Researcher: The target is a DUF305 domain-containing protein from Sphaerotilaceae.

Target sequence: MNRSVATSVRLALCSTGLVVGLCGAAAAQSSNHGSEQMHKSMMSGMQHMQGMKMTGDTDKDFAMMMKMHHQQALDMAKAQVAHGKSAEMKAMAEKIIKDQSKEITQLDAWLQKNK

Starting minibinder: DDDDDDDEDEEALEALELFAQNDYEWVQFVLRMIRQKKAELRRLLAASNGSASARAAIRKTRRHIRSLRRWLAYFEREYNRLQRRIERVRRRMS

The two are predicted to dock like this:
């Protein structure tokens, strides 16, 4: 219920920006359903970030923040791989997936050991 | 061929801008946390009676602010790298 109202308000507030963005996207649109999925992943991750509660332990808070950032970047990179056309951006996204999945595993192991 | 190259550069620019926007939001989030911890530090300093406990709380809060500044520098570096790549793509498109 609240999400439906928020969606309607955002559409109204973004009318000028969306119109301009849609015109620009139409010029390039043949390539870019991945851009919409990346944007959704970014917005979802920002909601999680804003809800993050700091524990007051510097090392735990760092590990939690970096894991959250990496999960967000991972979700965005997966959208680029699945839907993108640019070989350059797909290669960058594949490297992000490989490197940041490994870091998430390391951060998780640290967090488990340090509860 | 020209159309294909232009399409890929447009997509690259859009993807890079979204990754950069994401890191920009993390910069803003860390700045908010620094602001909150500085407010906590001001309260601790104002309430300090000089006791060992008060001084320990002040030191701990200062350590947290220094750590947050290191995190800020990380996200700022990532953002700056993405912006330089965006600029290279834009020059390529011109």
């Amino acid at each position: 219920m609240n999400r439906s109202v928020a969606t309607s308000v955002r559409l109204a507030l973004c009318s000028t920006g969306l119109v301009v963005g849609l015109c620009g996207a139409a010029a390039a649109q043949s390539s870019n359903h991945g851009s919409e999925q990346m944007h959704k992943s970014m917005m979802s991750g920002m909601q999680h970030m804003q809800g993050m509660k700091m524990t007051g332990d510097t090392d735990k808070d760092f590990a939690m923040m970096m894991k959250m950032h990496h999960q967000q970047a991972l979700d965005m990179a997966k959208a680029q791989v699945a839907h993108g056309k640019s070989a350059e951006m797909k290669a960058m996204a594949e490297k992000i997936i490989k490197d940041q999945s490994k870091e998430i595993t390391q951060l998780d192991a640290w967090l488990q050991k340090n509860k | 061929d020209d159309d294909d190259d232009d399409d890929e550069d447009e997509e690259a620019l859009e993807a890079l801008e979204l990754f950069a926007q994401n890191d920009y939001e993390w910069v803003q989030f860390v700045l908010r946390m620094i602001r909150q911890k500085k407010a906590e530090l001001r309260r601790l300093l104002a309430a300090s009676n000089g006791s060992a406990s008060a001084r320990a709380a002040i030191r701990k809060t200062r350590r947290h602010i220094r750590s947050l500044r290191r995190w800020l520098a990380y996200f700022e570096r990532e953002y700056n790298r993405l912006q330089r790549r965006i600029e290279r793509v834009r020059r390529r498109m011109s």

All structures and binding effects here are computed predictions, which only experiments could confirm.

The first trial swaps binder Glu10 to Tyr, Leu18 to Tyr, Asn22 to Gln and Glu25 to Leu, all in helix 1. What happens?

Modeller: This variant is predicted to bind worse, so the starting design remains the parent sequence, the one that swaps build on until something beats it. Tyr18 trades target Ser35 for Met42, and Gln22 leaves Met42 while adding a hydrogen bond to the backbone of target His69. Position 25 still touches target Met46, and position 10 has no steady partner. These contacts identify no single cause.

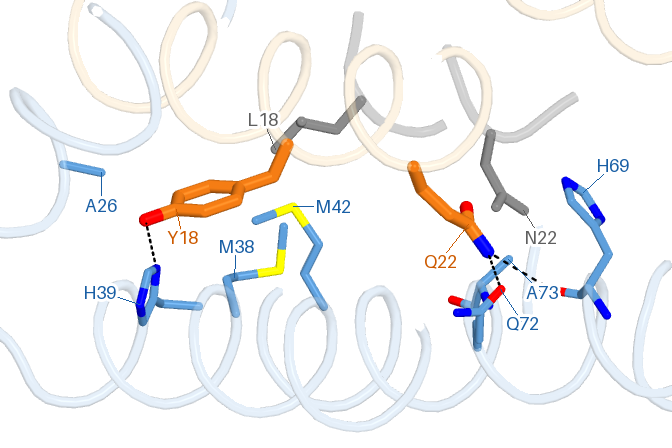
Leu18 to Tyr and Asn22 to Gln by target Met42, His69 and Gln72, with old side chains gray, new ones orange and target residues blue. Only one of the repeated predictions is pictured each time, with dashes for its possible hydrogen bonds; the discussion ignores those that don't recur across predictions.

Researcher: What about binder Glu25 to Leu with Arg92 to His?

Modeller: That is a predicted loss. Arg92, near the end of helix 2, forms a salt bridge with target Glu88, which the shorter, mostly neutral histidine gives up. This probably outweighs Leu25 reaching target Met42 as well as Met46.

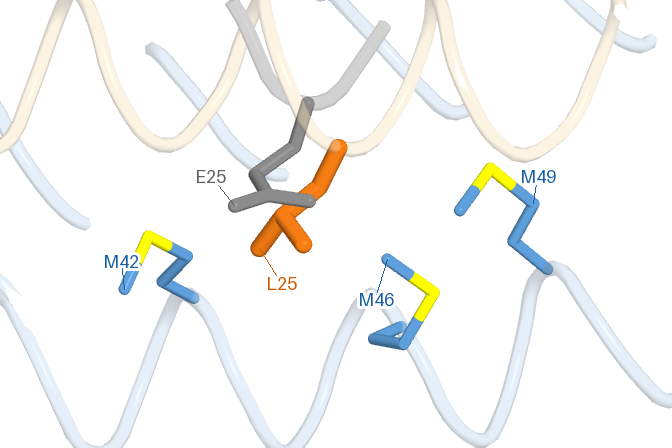
Glu25 to Leu beside target Met42, Met46 and Met49.

Researcher: And binder Gln21 to Asn with Glu25 to Leu?

Modeller: Predicted binding is about unchanged, and the parent sequence stays. The shorter Asn21 only grazes target Met42, while Leu25 keeps target Met46. Leu25 seems tolerable, which suggests that its companion swaps explain the earlier losses.

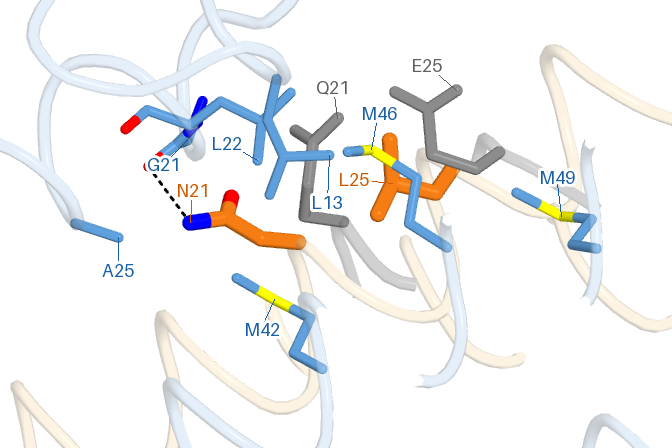
Gln21 to Asn and Glu25 to Leu near target Met42, Met46 and Met49.

Researcher: How do binder Leu18 to Phe and His64 to Ser fare?

Modeller: The pair is computed to be unfavorable. His64, in helix 2, hydrogen-bonds to Thr58 and the Gly56 backbone in a target loop that serine scarcely reaches. Phe18 exchanges target Ser35 for Met42, as Tyr18 does. Losing the loop bonds is a plausible cause, though the ring may contribute.

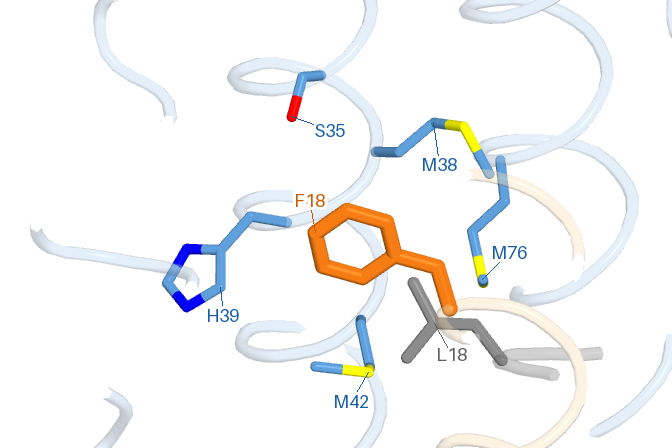
Leu18 to Phe among target Ser35, Met38, His39 and Met42.

Researcher: What follows from binder Phe19 to Ser and Asn22 to Phe?

Modeller: A large predicted loss. Phe19 fills a hydrophobic patch formed by target Met38, Met76, Ala77, Met92 and Ile96, which small, polar serine leaves nearly empty. Phe22 spreads across the target surface from Met42 to Met76, but apparently cannot compensate.

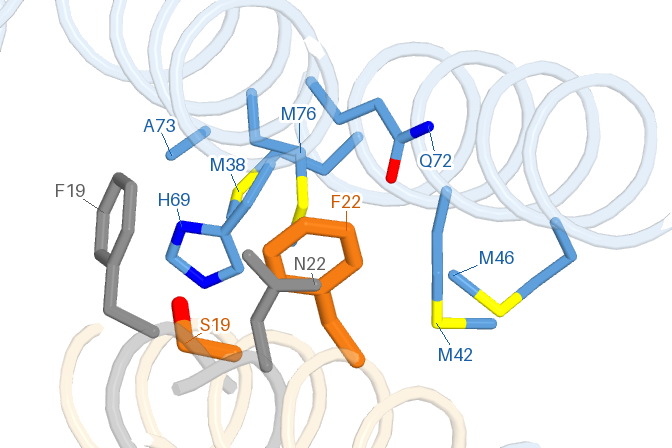
Phe19 to Ser and Asn22 to Phe with target Met38, Met42, Gln72 and Met76.

Researcher: What about binder Glu11 to Ser and Lys37 to Phe?

Modeller: This variant is predicted to bind better, and both swaps enter the parent sequence. Lys37 has no steady partner, whereas Phe37 lies against target Met54 and Gly56. Ser11 keeps a hydrogen bond to the backbone of target Lys85 but loses those to Gln80 and Ser86. Since position 11 sheds contacts, the new nonpolar packing is the likelier benefit, though neither swap is tested alone.

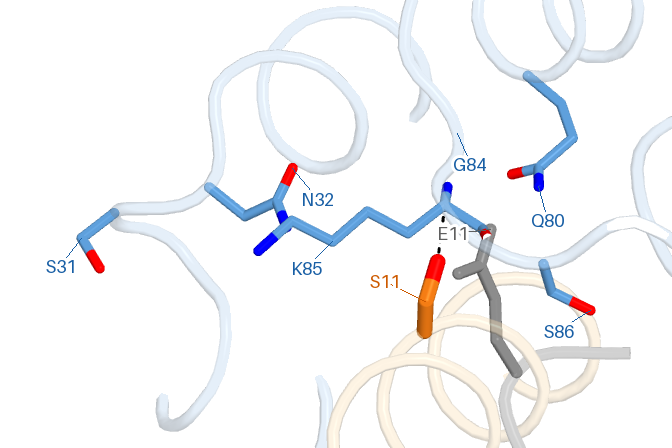
Glu11 to Ser by target Gln80, Gly84, Lys85 and Ser86.

Researcher: Next come binder Ala15 to Leu, Glu17 to Trp, His64 to Ser and Leu82 to Tyr.

Modeller: Together they are predicted to destabilize the complex strongly. Leu15 adds target Gln80 and Met92, Tyr82 also meets Met92, and Trp17 finds no partner. However, Ser64 loses the hydrogen bonds that histidine now makes to target Thr58 and Asp61, and binder Phe37 leaves its loop. That region's release may dominate.

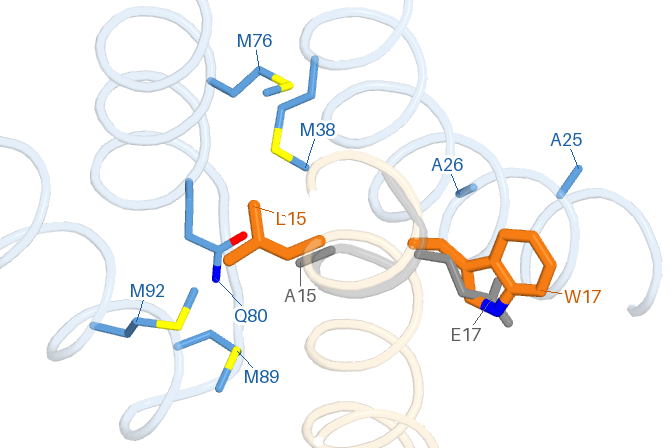
Ala15 to Leu and Glu17 to Trp with target Met38, Gln80, Met89 and Met92.

Researcher: And binder Leu18 to Met, Lys60 to Ile, Leu72 to Trp and Tyr79 to Phe?

Modeller: The predicted loss is large. Met18 keeps leucine's partners, Ile60 merely brushes the target, and Trp72 makes no lasting contact. Phe79 loses target Leu13, and packing elsewhere on target Met52, Met54 and Gly56 thins. These modest changes don't readily explain such a drop.

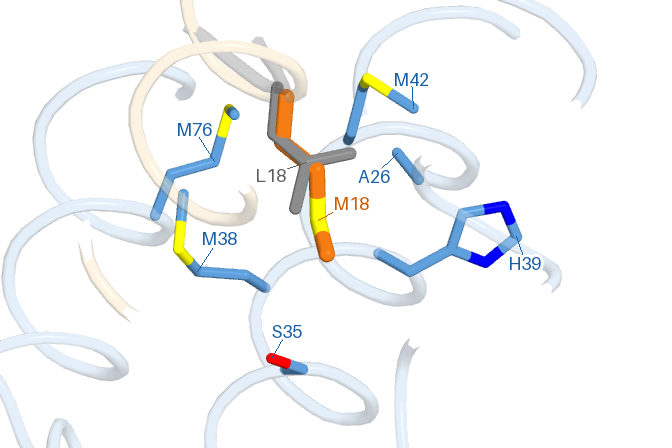
Leu18 to Met beside target Ser35, Met38 and His39.

Researcher: What happens with binder Ser11 to Asp, Glu17 to Gln, Glu25 to Gly and Leu82 to Tyr?

Modeller: They give a predicted gain, and all four join the parent sequence. Asp11 restores hydrogen bonds to target Gln80 and the Ser86 backbone while keeping the one to Lys85; a carboxylate suits a loop's exposed backbone amides. Tyr82 rests on target Met92, which leucine hardly reaches. Gly25 gives up most contact with target Met46, and Gln17 has no steady partner. Asp11 and Tyr82 are plausible contributors, but their effects cannot be separated.

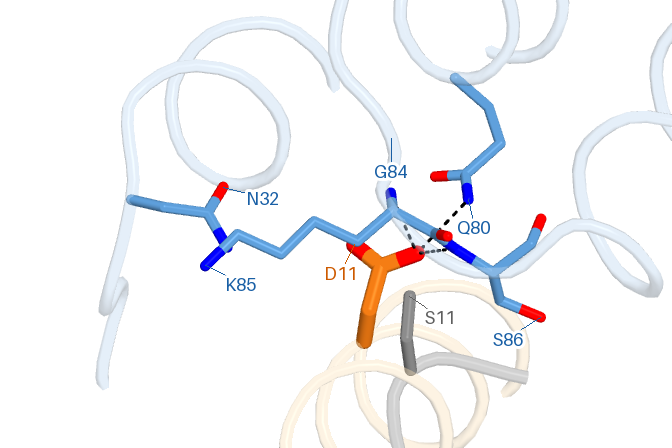
Ser11 to Asp by target Gln80, Gly84, Lys85 and Ser86.

Researcher: How about binder Ala12 to Gly and Phe75 to Met?

Modeller: This design is predicted to bind worse. Phe75 covers target Met65, Met66 and His69, while methionine retains only His69. Gly12 lacks the methyl group that meets target Met89, and glycine favors helices less. Both swaps remove packing, so either could be responsible.

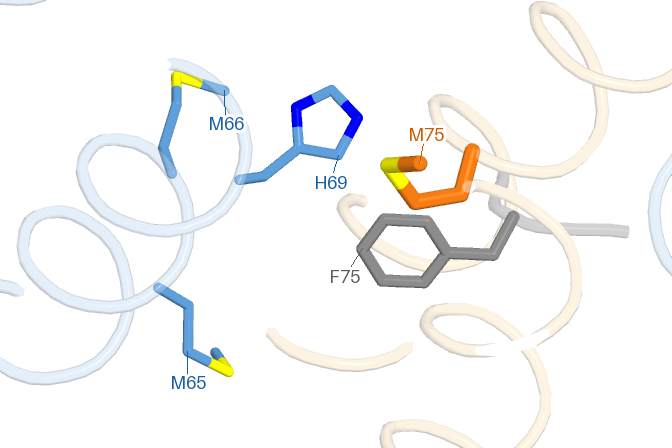
Phe75 to Met against target Met65, Met66 and His69.

Researcher: What do binder Asp11 to Trp, Gln17 to Pro, Phe19 to Ile and Lys60 to Glu do?

Modeller: They are computed to be highly unfavorable. Ile19 keeps only target Met38 from the hydrophobic patch. Trp11 touches more surface but loses the backbone bonds to target Lys85 and Ser86, and Glu60 stays peripheral. Pro17 has no partner, yet could distort helix 1 because proline cannot donate a backbone hydrogen bond.

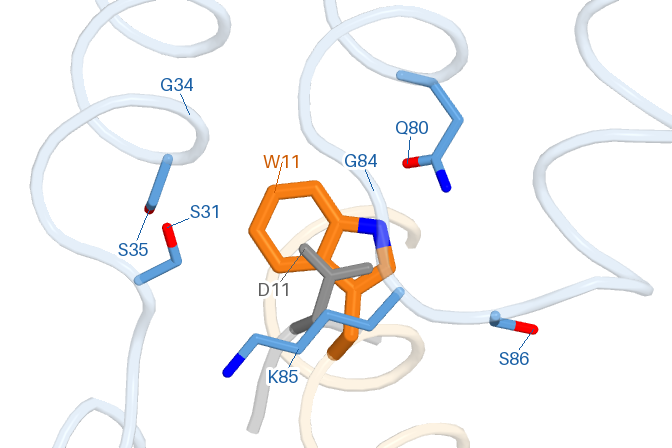
Asp11 to Trp among target Ser35, Gln80, Lys85 and Ser86.

Researcher: And binder Glu8 to Asp, Phe19 to Met, Asn22 to Gln and His64 to Ser?

Modeller: That combination is predicted to bind much worse. Met19 holds target Met92 and Ile96 but misses the rest of the patch, and Ser64 again forfeits the bonds to target Thr58 and Asp61. Asp8 keeps target Ser86, and Gln22 adds a hydrogen bond to target Gln72, so positions 19 and 64 are the stronger suspects.

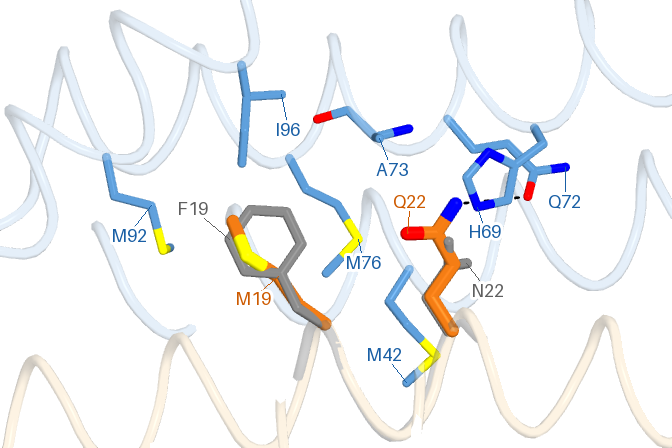
Phe19 to Met and Asn22 to Gln near target Gln72, Met92 and Ile96, with the old binder overlaid on the new pose.

Researcher: What about binder Val27 to Phe and Val30 to Phe?

Modeller: A large loss is predicted. The rings gain contacts with target Val9 and Met65, respectively, but binder Phe37 comes away from target Met54 and Gly56. The extra bulk may shift the binder out of its existing fit.

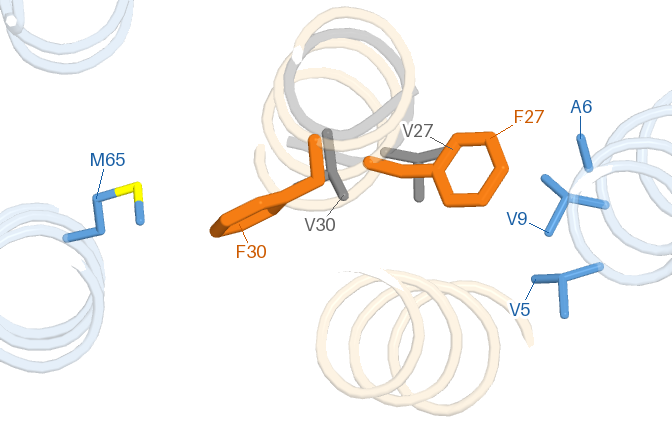
Val27 to Phe and Val30 to Phe near target Val9 and Met65, with the old binder overlaid on the new pose.

Researcher: How do binder Phe19 to Ile and Phe29 to Gln compare with the parent sequence?

Modeller: They are predicted to destabilize the complex greatly. Ile19 again reaches only target Met38, and polar Gln29 keeps target Met49 but loses Met52. Serine, methionine and isoleucine at position 19 all accompany large losses. That suggests the patch needs the ring's size and shape as well as its hydrophobicity, although each trial includes other swaps.

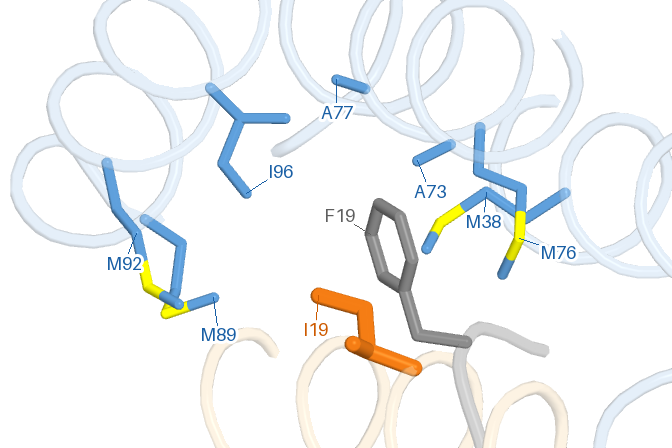
Phe19 to Ile among target Met38, Met76, Ala77, Met92 and Ile96.

Researcher: Next are binder Leu18 to Phe, Gln21 to Met, Gly25 to Pro and Arg92 to Pro.

Modeller: Predicted binding is far worse. Phe18 and Met21 add target Ala26 and Val19, respectively, but Pro92 loses the salt bridge to target Glu88. Pro25 touches target Met49 and may bend helix 1, which would fit binder Phe37 losing its loop contacts.

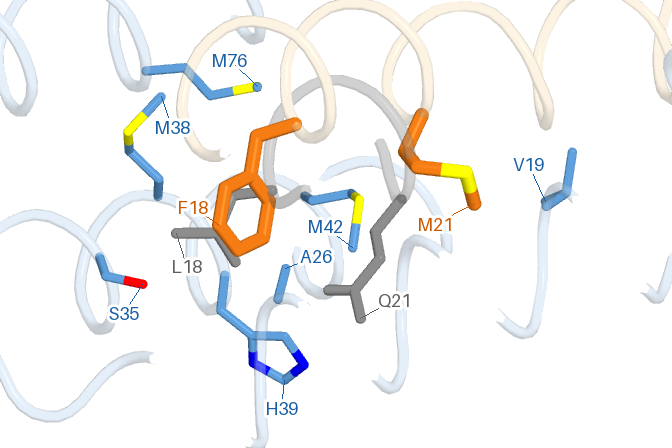
Leu18 to Phe and Gln21 to Met with target Val19, Ala26, Met38 and Met42.

Researcher: And binder Trp26 to Phe, Ser67 to Gly, Glu76 to Gln and Tyr79 to Phe?

Modeller: The set is computed to be unfavorable. Phe26 retains much of tryptophan's packing but loses target Met52 and, lacking the ring NH, the hydrogen bond to target Gln72. The other positions have little or no target contact, although Gly67 could loosen helix 2.

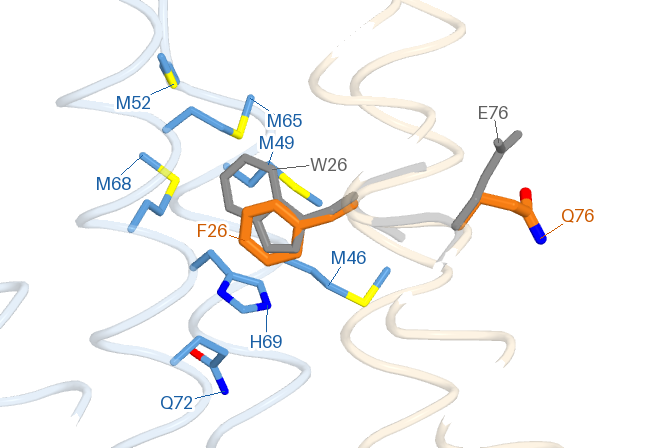
Trp26 to Phe and Glu76 to Gln with target Met49, Met52, His69 and Gln72.

Researcher: What comes of binder Glu8 to Asn, Tyr24 to Leu, Phe37 to Leu and Tyr74 to Trp?

Modeller: The result is a predicted loss. Trp74 extends from target Met66 to His69 and His70, Leu24 meets target Ala12 and Leu13, and Asn8 keeps target Ser86. But Leu37 fails to hold the loop, and binder His64 loses its hydrogen bonds, which seems to cost more than the additions supply.

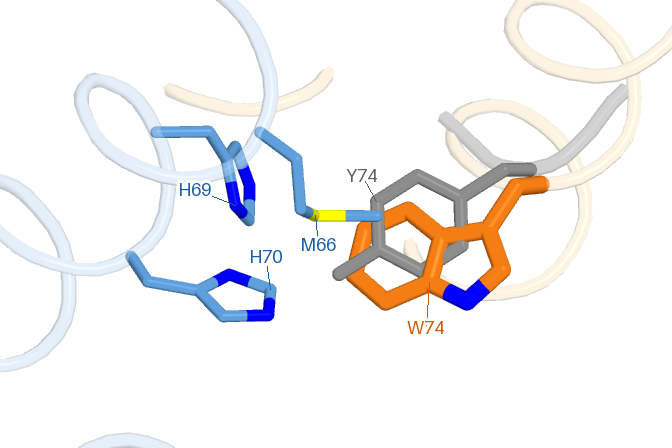
Tyr74 to Trp by target Met66, His69 and His70, with the old binder overlaid on the new pose.

Researcher: How about binder Glu8 to Gln and Glu40 to Lys?

Modeller: Computed binding is essentially level, so neither swap is kept. Gln8 adds a hydrogen bond to the backbone of target Ala87, while binder Arg85 loses its salt bridge to target Glu88, perhaps an even trade. Position 40 has no steady partner with either charge.

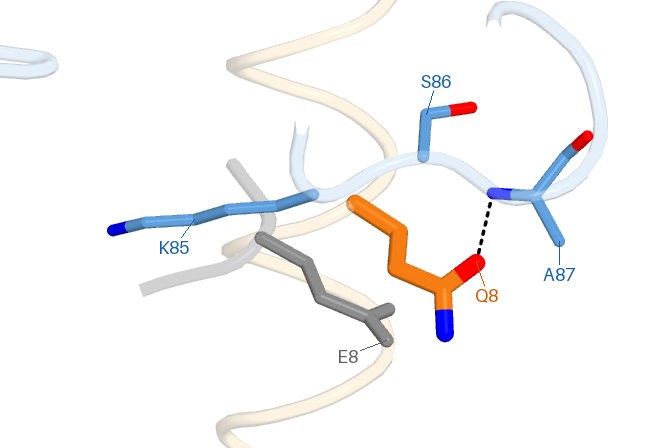
Glu8 to Gln beside target Lys85, Ser86 and Ala87.

Researcher: Which design is best overall?

Modeller: The one carrying Glu11 to Asp, Glu17 to Gln, Glu25 to Gly, Lys37 to Phe and Leu82 to Tyr. It is predicted to bind far better than the starting design, with a confidently modelled interface.

Final sequence: DDDDDDDEDEDALEALQLFAQNDYGWVQFVLRMIRQFKAELRRLLAASNGSASARAAIRKTRRHIRSLRRWLAYFEREYNRYQRRIERVRRRMS

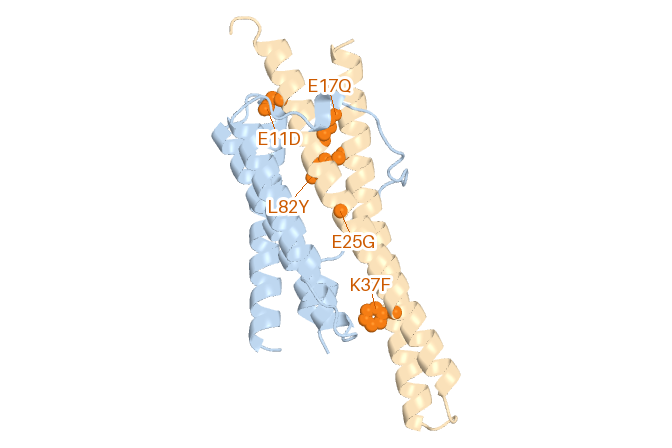
The whole final complex, with the target pale blue, the binder pale orange and side chains that differ from the start as orange spheres.

Researcher: What does this target want from a binder?

Modeller: The predictions favor aromatic side chains against its methionine-rich surface: binder Phe19 in the patch around target Met76, Trp26 and Phe29 at target Met49 and Met52, Phe37 at target Met54, Trp71 and Phe75 at target Met65, and Tyr82 at target Met92. They also favor well-placed polar groups: a carboxylate at binder position 11 for the target's Lys85 loop, His64 for target Thr58 and Asp61, and Arg85 and Arg92 for target Glu88.

They disfavor designs that shrink binder positions 19, 26, 37, 64 or 75, put proline in helix 1, or enlarge positions 27 and 30 together. Because the swaps come in groups, each preference is an inference. Still, added contacts repeatedly fail to improve predicted binding when the Phe19 patch or the target stretch from Met54 to Asp61 loses its partners.